Target, a nuclear transport factor 2 family protein from Herbidospora: MDFIELTERAWKANREGDASFYDAYLTDDPVAISPWGVETDRAAILRTFAENENPYTRTDQSEHRVVRLSDTSVVHTARVEIDSERGTMVVHATTTMVLDSSGAWRAAVFQITPVA

Starting nanobody (VHH): EVQLVESGGGLVQPGGSLTLSCAASGFSVSPYLMAWYRQAPGKKRELVAGISVSGSPVYMDSVKGRFTISRDNAKNSVYLQMNSLRAEDTAVYYCAAALNFFVLTPDDFDYWGQGTLVTVSS

This is the structural model for those sequences.
Amino acid sequence: MDFIELTERAWKANREGDASFYDAYLTDDPVAISPWGVETDRAAILRTFAENENPYTRTDQSEHRVVRLSDTSVVHTARVEIDSERGTMVVHATTTMVLDSSGAWRAAVFQITPVA
Amino acid sequence: EVQLVESGGGLVQPGGSLTLSCAASGFSVSPYLMAWYRQAPGKKRELVAGISVSGSPVYMDSVKGRFTISRDNAKNSVYLQMNSLRAEDTAVYYCAAALNFFVLTPDDFDYWGQGTLVTVSS
């Protein structure tokens, strides 16, 4: 599995508001983490990624790391430059992905940390 | 049509308590990250507290242990319990709502209330 490409597809789906991608990509009990703390409500996380009222117009990943924890679990990290109509921000993003019983890699935990 | 309305502000002595309320109309708060911001004269608007859809709260350091944010989705409302009030808590307090859990600046919030004034005076 090319995990860097998978996260590129996820960011593209975010920019395009592709709810069906995220509904398949998120695990059943996902966790989102931001400076606002922790969100565990799956529908709220889906809305953040797919129904954002200020959609991202550009997401540019760099500084990729892929940490393989096991045959079925991977952590990807990257620096992401994000544009929207309201401005530009830079974050470090971490995605914990797991292989499900169908053979699909799914996001279990997603976290951002703003770059100061 | 779509509104957030704050209430419960007023004049209070140092060490006193107030409960601020934020009632939404024209939309449901239940899918929204909710926050309280405040703005003192001559200062920038600053985050006070936030609460996620799942009910997880965050607080700025200066209010931790004194303020408690809560939400009641059935009443379409968000609250800020303010205890042990200090003169530096004097400000206009604003309620805000965002669908995006990764919102990082006040400009990224979808809806804002008109504000309620809290004055802490000896």

The site centred on target residues A32 to E39, including the loop residue W36, and extended over helix residues R47, T48 and F49 to E53 and R86. Binder L33, A35, Y37, L47, V58, V103 and F109 surrounded target W36. CDR2 hydrogen-bonded to target V38 and E39, and CDR3 covered most of the rest. Numbering is sequential along each chain and follows no antibody scheme. All structures and outcomes here were model predictions, not experimental results.

## Mutant 1: P31→L/Y32→R

The CDR1 pair P31→L/Y32→R was predicted to be very harmful. In the starting design, the first template, P31 rested against target R47 and Y32 grazed target E53. The mutant gave no reliable binding pose, so its contacts could not be read, and neither mutation could be blamed alone.

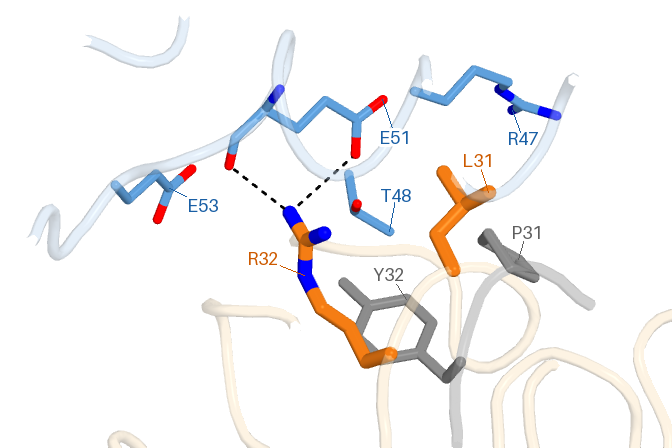
P31→L/Y32→R, with old side chains in gray, new ones in orange, and target R47, T48, E51 and E53 in blue. Each close-up shows one of several predicted models, with close polar atoms joined by dashes; the description keeps to bonds found in a majority of the models.

## Mutant 2: D107→E

D107→E in CDR3 was predicted to be helpful, and this mutant became the template. The mutation kept the negative charge and lengthened the side chain by one methylene. Both residues made only marginal contact with target R86, so the contacts did not explain the gain.

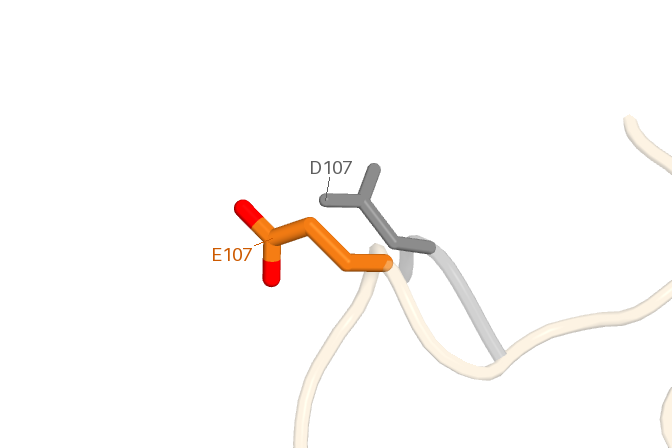
D107→E, with no target residue near enough to be drawn.

## Mutant 3: F109→I/Y111→F

The prediction for F109→I/Y111→F, both in CDR3, was strongly harmful. F109 had packed against target W36, while Y111 lightly touched target E53. No dependable complex emerged for the mutant. Losing the aromatic ring beside the tryptophan or the hydroxyl near the glutamate could have been responsible, but the two were not separated.

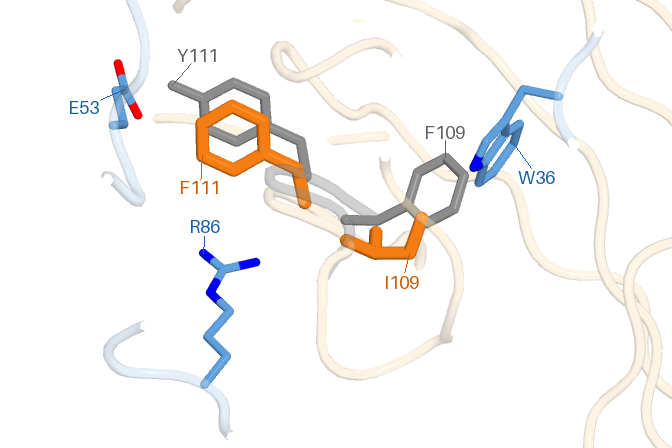
F109→I/Y111→F beside target W36, E53 and R86.

## Mutant 4: L33→D/L104→Y

Together, L33→D in CDR1 and L104→Y in CDR3 were predicted to do severe harm. L33 had lain against target W36, and L104 against target P35, M89, I112 and P114. The mutant could not be placed with confidence. Burying a carboxylate beside the tryptophan, crowding a nonpolar patch with a larger ring, or both may have been the cause.

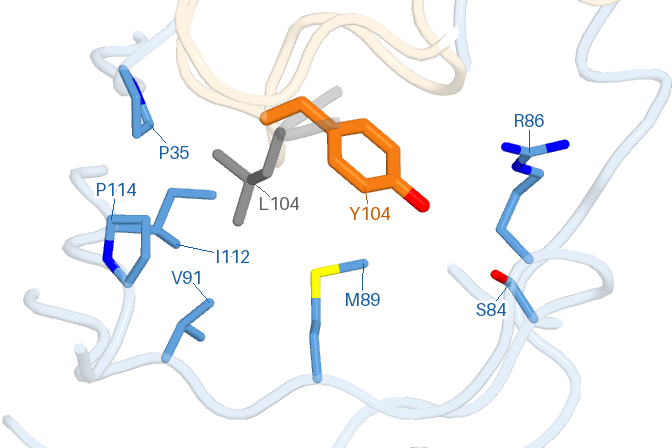
L104→Y among target P35, M89, V91, I112 and P114.

## Mutant 5: N100→H

N100→H in CDR3 came out as very harmful in the prediction. The template's asparagine packed against target N52 and hydrogen-bonded to target Y56, whereas the mutant had no trustworthy pose. Histidine can also form hydrogen bonds, but its bulkier ring probably could not reproduce the geometry of the small amide.

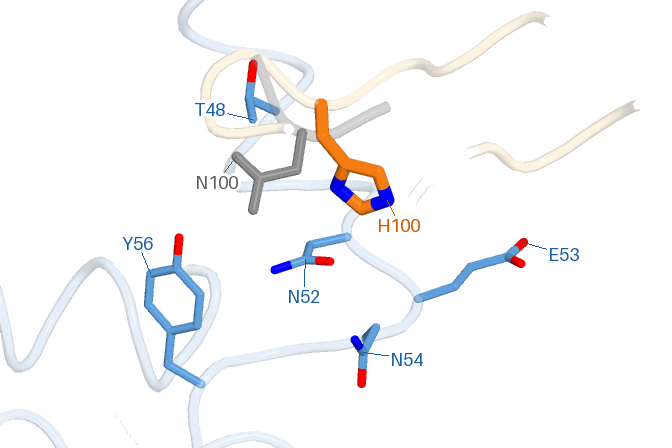
N100→H near target T48, N52, E53 and Y56.

## Mutant 6: S52→R

In CDR2, S52→R was predicted to be harmful. Serine had only brushed target V38 and E39, while arginine packed against E39, formed a salt bridge with it and hydrogen-bonded to the target W36 backbone.

The pose shifted, however. Binder A35 and Y37 lost their packing against target W36, P31 moved from target R47 to E51, and D110 gained packing against target R86. Accommodating the long side chain apparently cost more than its polar contacts returned.

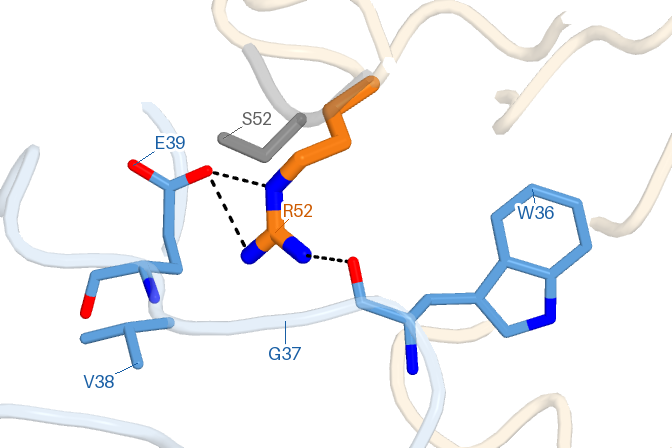
S52→R alongside target W36, G37, V38 and E39.

## Mutant 7: F102→Y

Adding a hydroxyl to CDR3 through F102→Y was predicted to be highly harmful. The phenylalanine had sat among target S34, T48, F49, F110 and I112, and with tyrosine no convincing pose was found. This largely hydrophobic pocket likely lacked either room or a hydrogen-bond partner for a hydroxyl at the ring's tip.

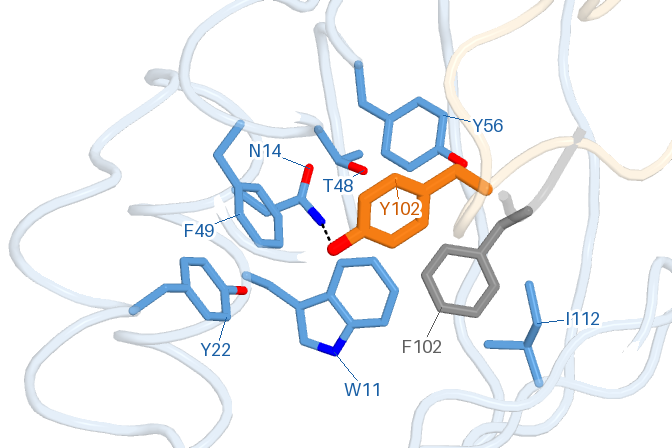
F102→Y with target W11, N14, Y22, T48, F49, Y56 and I112.

## Mutant 8: G50→S

Severe harm was predicted for G50→S in CDR2. Glycine had been just within reach of target W36, and the serine mutant gave no reliable complex. Such a light contact did not by itself explain the loss. Possibly the tryptophan needed the space that glycine left open, or the binder's own fold did.

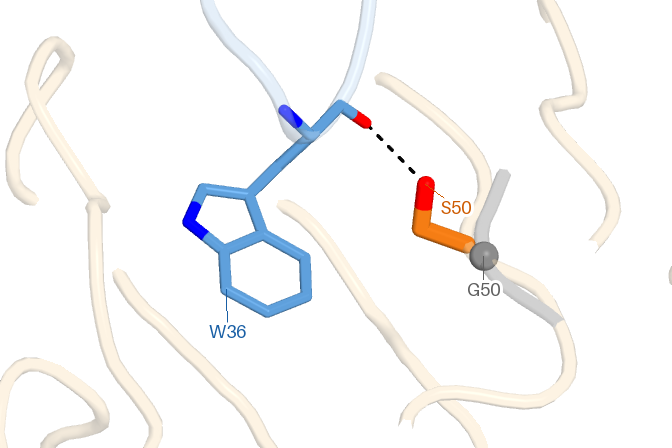
G50→S next to target W36.

## Mutant 9: D108→Y

D108→Y in CDR3 was predicted to be harmless but no better, so the template stayed. The backbone hydrogen bond to target R86 survived. Tyrosine added packing against target R86, G87 and M89 and a hydrogen bond to the G87 backbone, while binder L99 gained contact with target R47. These additions may merely have offset the loss of a negative charge near an arginine.

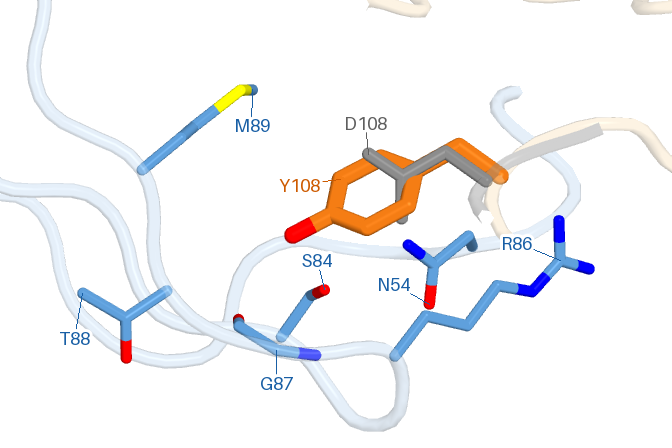
D108→Y by target R86, G87 and M89.

## Mutant 10: F101→W

F101→W in CDR3 was predicted to be very harmful. F101 had fitted against target A32, I33, S34 and W36 through E39, with its backbone hydrogen-bonded to target S34 and T48. The mutant yielded no credible pose. The larger indole probably overfilled this close-fitting site, which could also have displaced the backbone bonds.

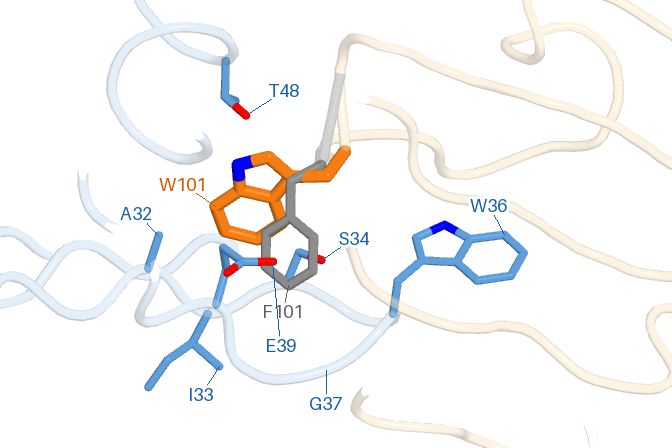
F101→W amid target A32, I33, S34, W36, G37, E39 and T48.

## Mutant 11: P31→R

P31→R in CDR1 was predicted to be very helpful and joined E107 in the template. Arginine kept proline's packing against target R47 and added a salt bridge to target E51, which seemed to outweigh having two positive charges close together. Elsewhere, binder S54 gained a hydrogen bond to the target T40 backbone and L99 packed against target R47, while Y37 lost its packing against target W36.

The result also suggested that mutant 1 had suffered from the leucine or from Y32→R, rather than simply from losing proline.

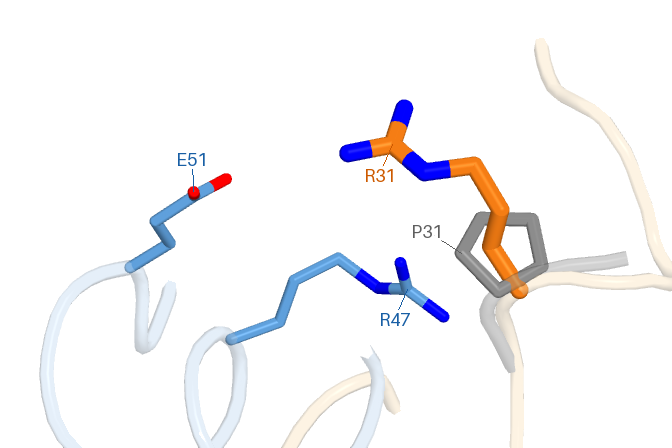
P31→R with target R47 and E51.

## Mutant 12: D110→E

Lengthening a CDR3 acid with D110→E was strongly harmful by prediction. Aspartate had lain against the like-charged target E53 while forming a salt bridge with target R86. Glutamate stayed beside E53 but lost the bridge, presumably leaving the repulsion uncompensated. Binder Y32 also lost a hydrogen bond to target E53 and L104 its packing against target I112, although Y37 regained target W36.

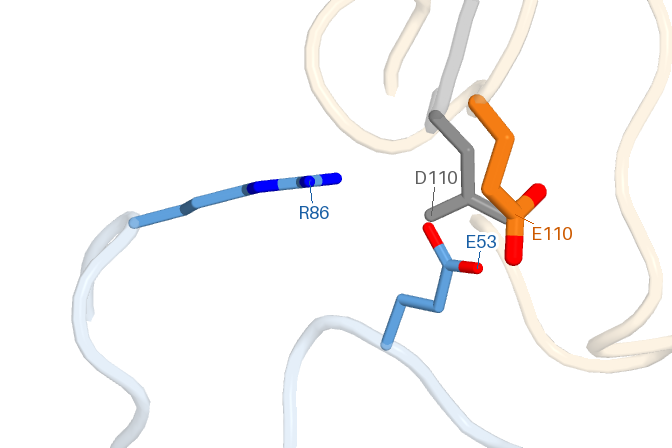
D110→E near target E53 and R86.

## Mutant 13: E107→D/D108→E

The CDR3 swap E107→D/D108→E was predicted to be harmless, about level with the template, and was not kept. Position 107 still grazed target R86 and position 108 retained its backbone bond to it, though L104 lost packing against target I112. As with mutant 9, a contact made through the backbone seemed to leave the side chain at 108 free to vary. The contacts did not show why undoing D107→E had no net cost here.

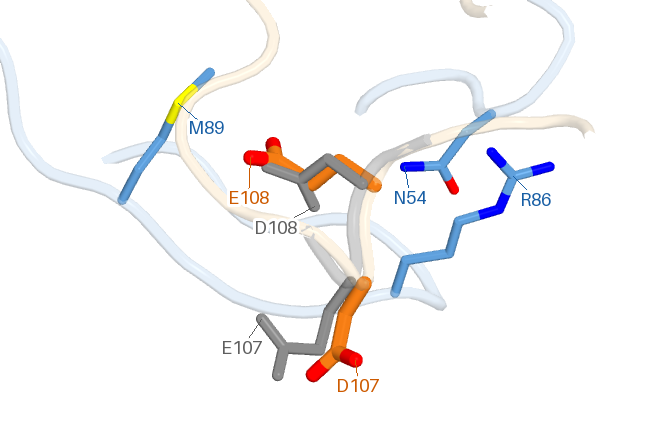
E107→D/D108→E with target N54, R86 and M89.

## Mutant 14: S52→I/P57→T

S52→I/P57→T in CDR2 was predicted to be helpful, and both mutations entered the template. Where serine had hardly reached the target, isoleucine packed against target W36, G37 and E39. Position 57 made no consistent contact before or after. Binder S54 lost its bond to the target T40 backbone, and F101 and F102 lost packing against target V38 and A32, respectively.

A compact nonpolar side chain plausibly filled the space at 52 better than serine or the long arginine, but I52 was never tested alone.

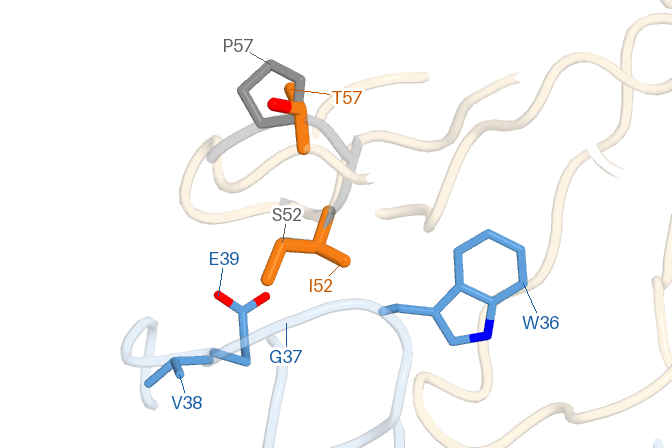
S52→I/P57→T alongside target W36, G37, V38 and E39.

## Mutant 15: F102→N

The prediction marked F102→N in CDR3 as harmful. Asparagine kept the packing against target I112 but not against S34, T48, F49 or F110. Binder Y32 lost its bond to target E53, and L99 its packing against target R47. Binder S54 traded a hydrogen bond to target E39 for packing, and S56 gained a bond to the target V38 backbone. The small polar amide likely underfilled a pocket that suited phenylalanine better than either replacement.

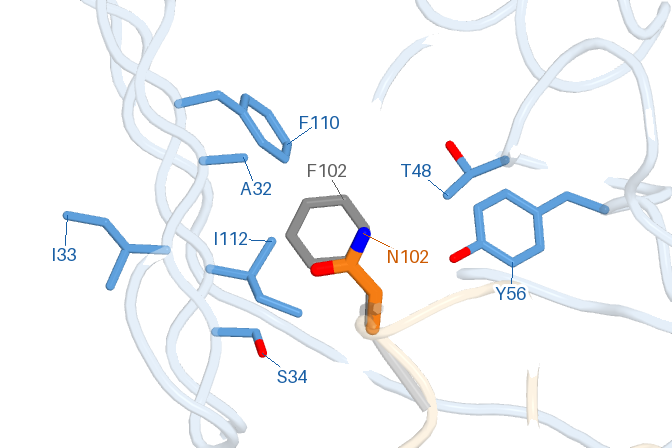
F102→N among target S34, T48, Y56, F110 and I112.

## Mutant 16: V53→D

V53→D in CDR2 was predicted to be harmful. Valine had packed against target D41 and A44 and bonded through its backbone to target E39. Aspartate lost these contacts and sat close to the negative charges of E39 and D41. Binder I52 also lost its packing against target E39, and S54 its hydrogen bonds to it, suggesting that repulsion had loosened this part of the loop.

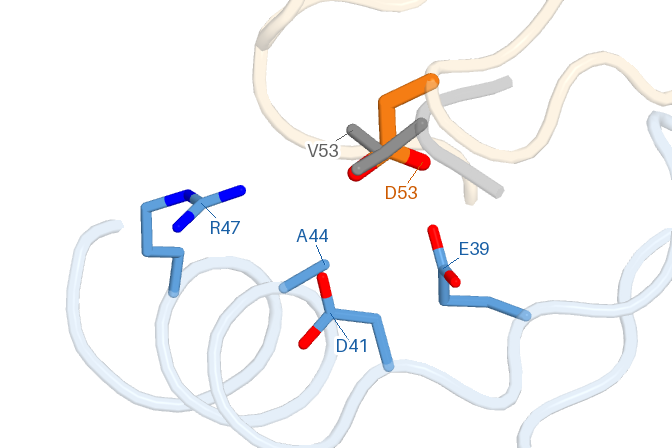
V53→D facing target E39, D41, A44 and R47.

## The best design

Mutant 14 was the best of the series. It carried P31→R/S52→I/P57→T/D107→E, a set predicted to be very helpful relative to the start, and its interface was modelled with confidence.

Final sequence: EVQLVESGGGLVQPGGSLTLSCAASGFSVSRYLMAWYRQAPGKKRELVAGIIVSGSTVYMDSVKGRFTISRDNAKNSVYLQMNSLRAEDTAVYYCAAALNFFVLTPEDFDYWGQGTLVTVSS

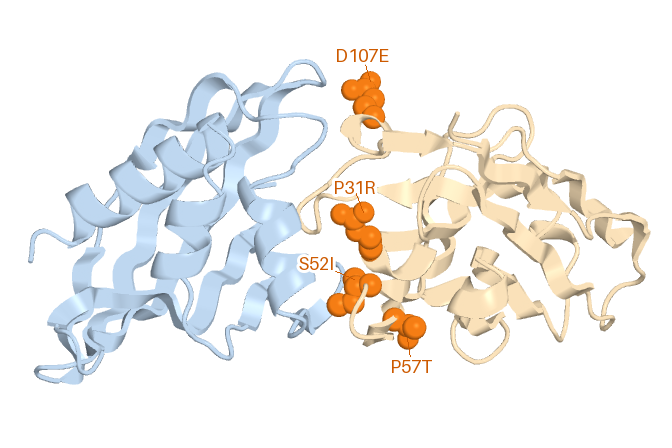
The final complex, with the target in pale blue, the binder in pale orange and side chains that differ from the start as orange spheres.

## What the target wanted

The predictions favored a closely fitted nonpolar core. Binder F101 and F102 were each best as phenylalanine, and L104 covered target P35, M89 and P114. Binder L33, A35, L47, V58, V103 and F109 enclosed target W36, with glycine preferred to serine at 50. Isoleucine at 52, tested only with T57, extended this surface.

Around the core, they favored polar side chains of the right charge and reach: binder R31 for target E51, N100 for target Y56, S54 for target E39 and the short D110 for target R86. Binder Y32 and Y111 both hydrogen-bonded to target E53 in the final model. Glutamate was favored at 107 for unclear reasons, and 108 tolerated change.

The predictions argued against a larger ring at binder 101, tyrosine or asparagine at 102, histidine at 100, arginine at 52, a longer acid at 110, and a negative charge at 53 facing target E39 and D41.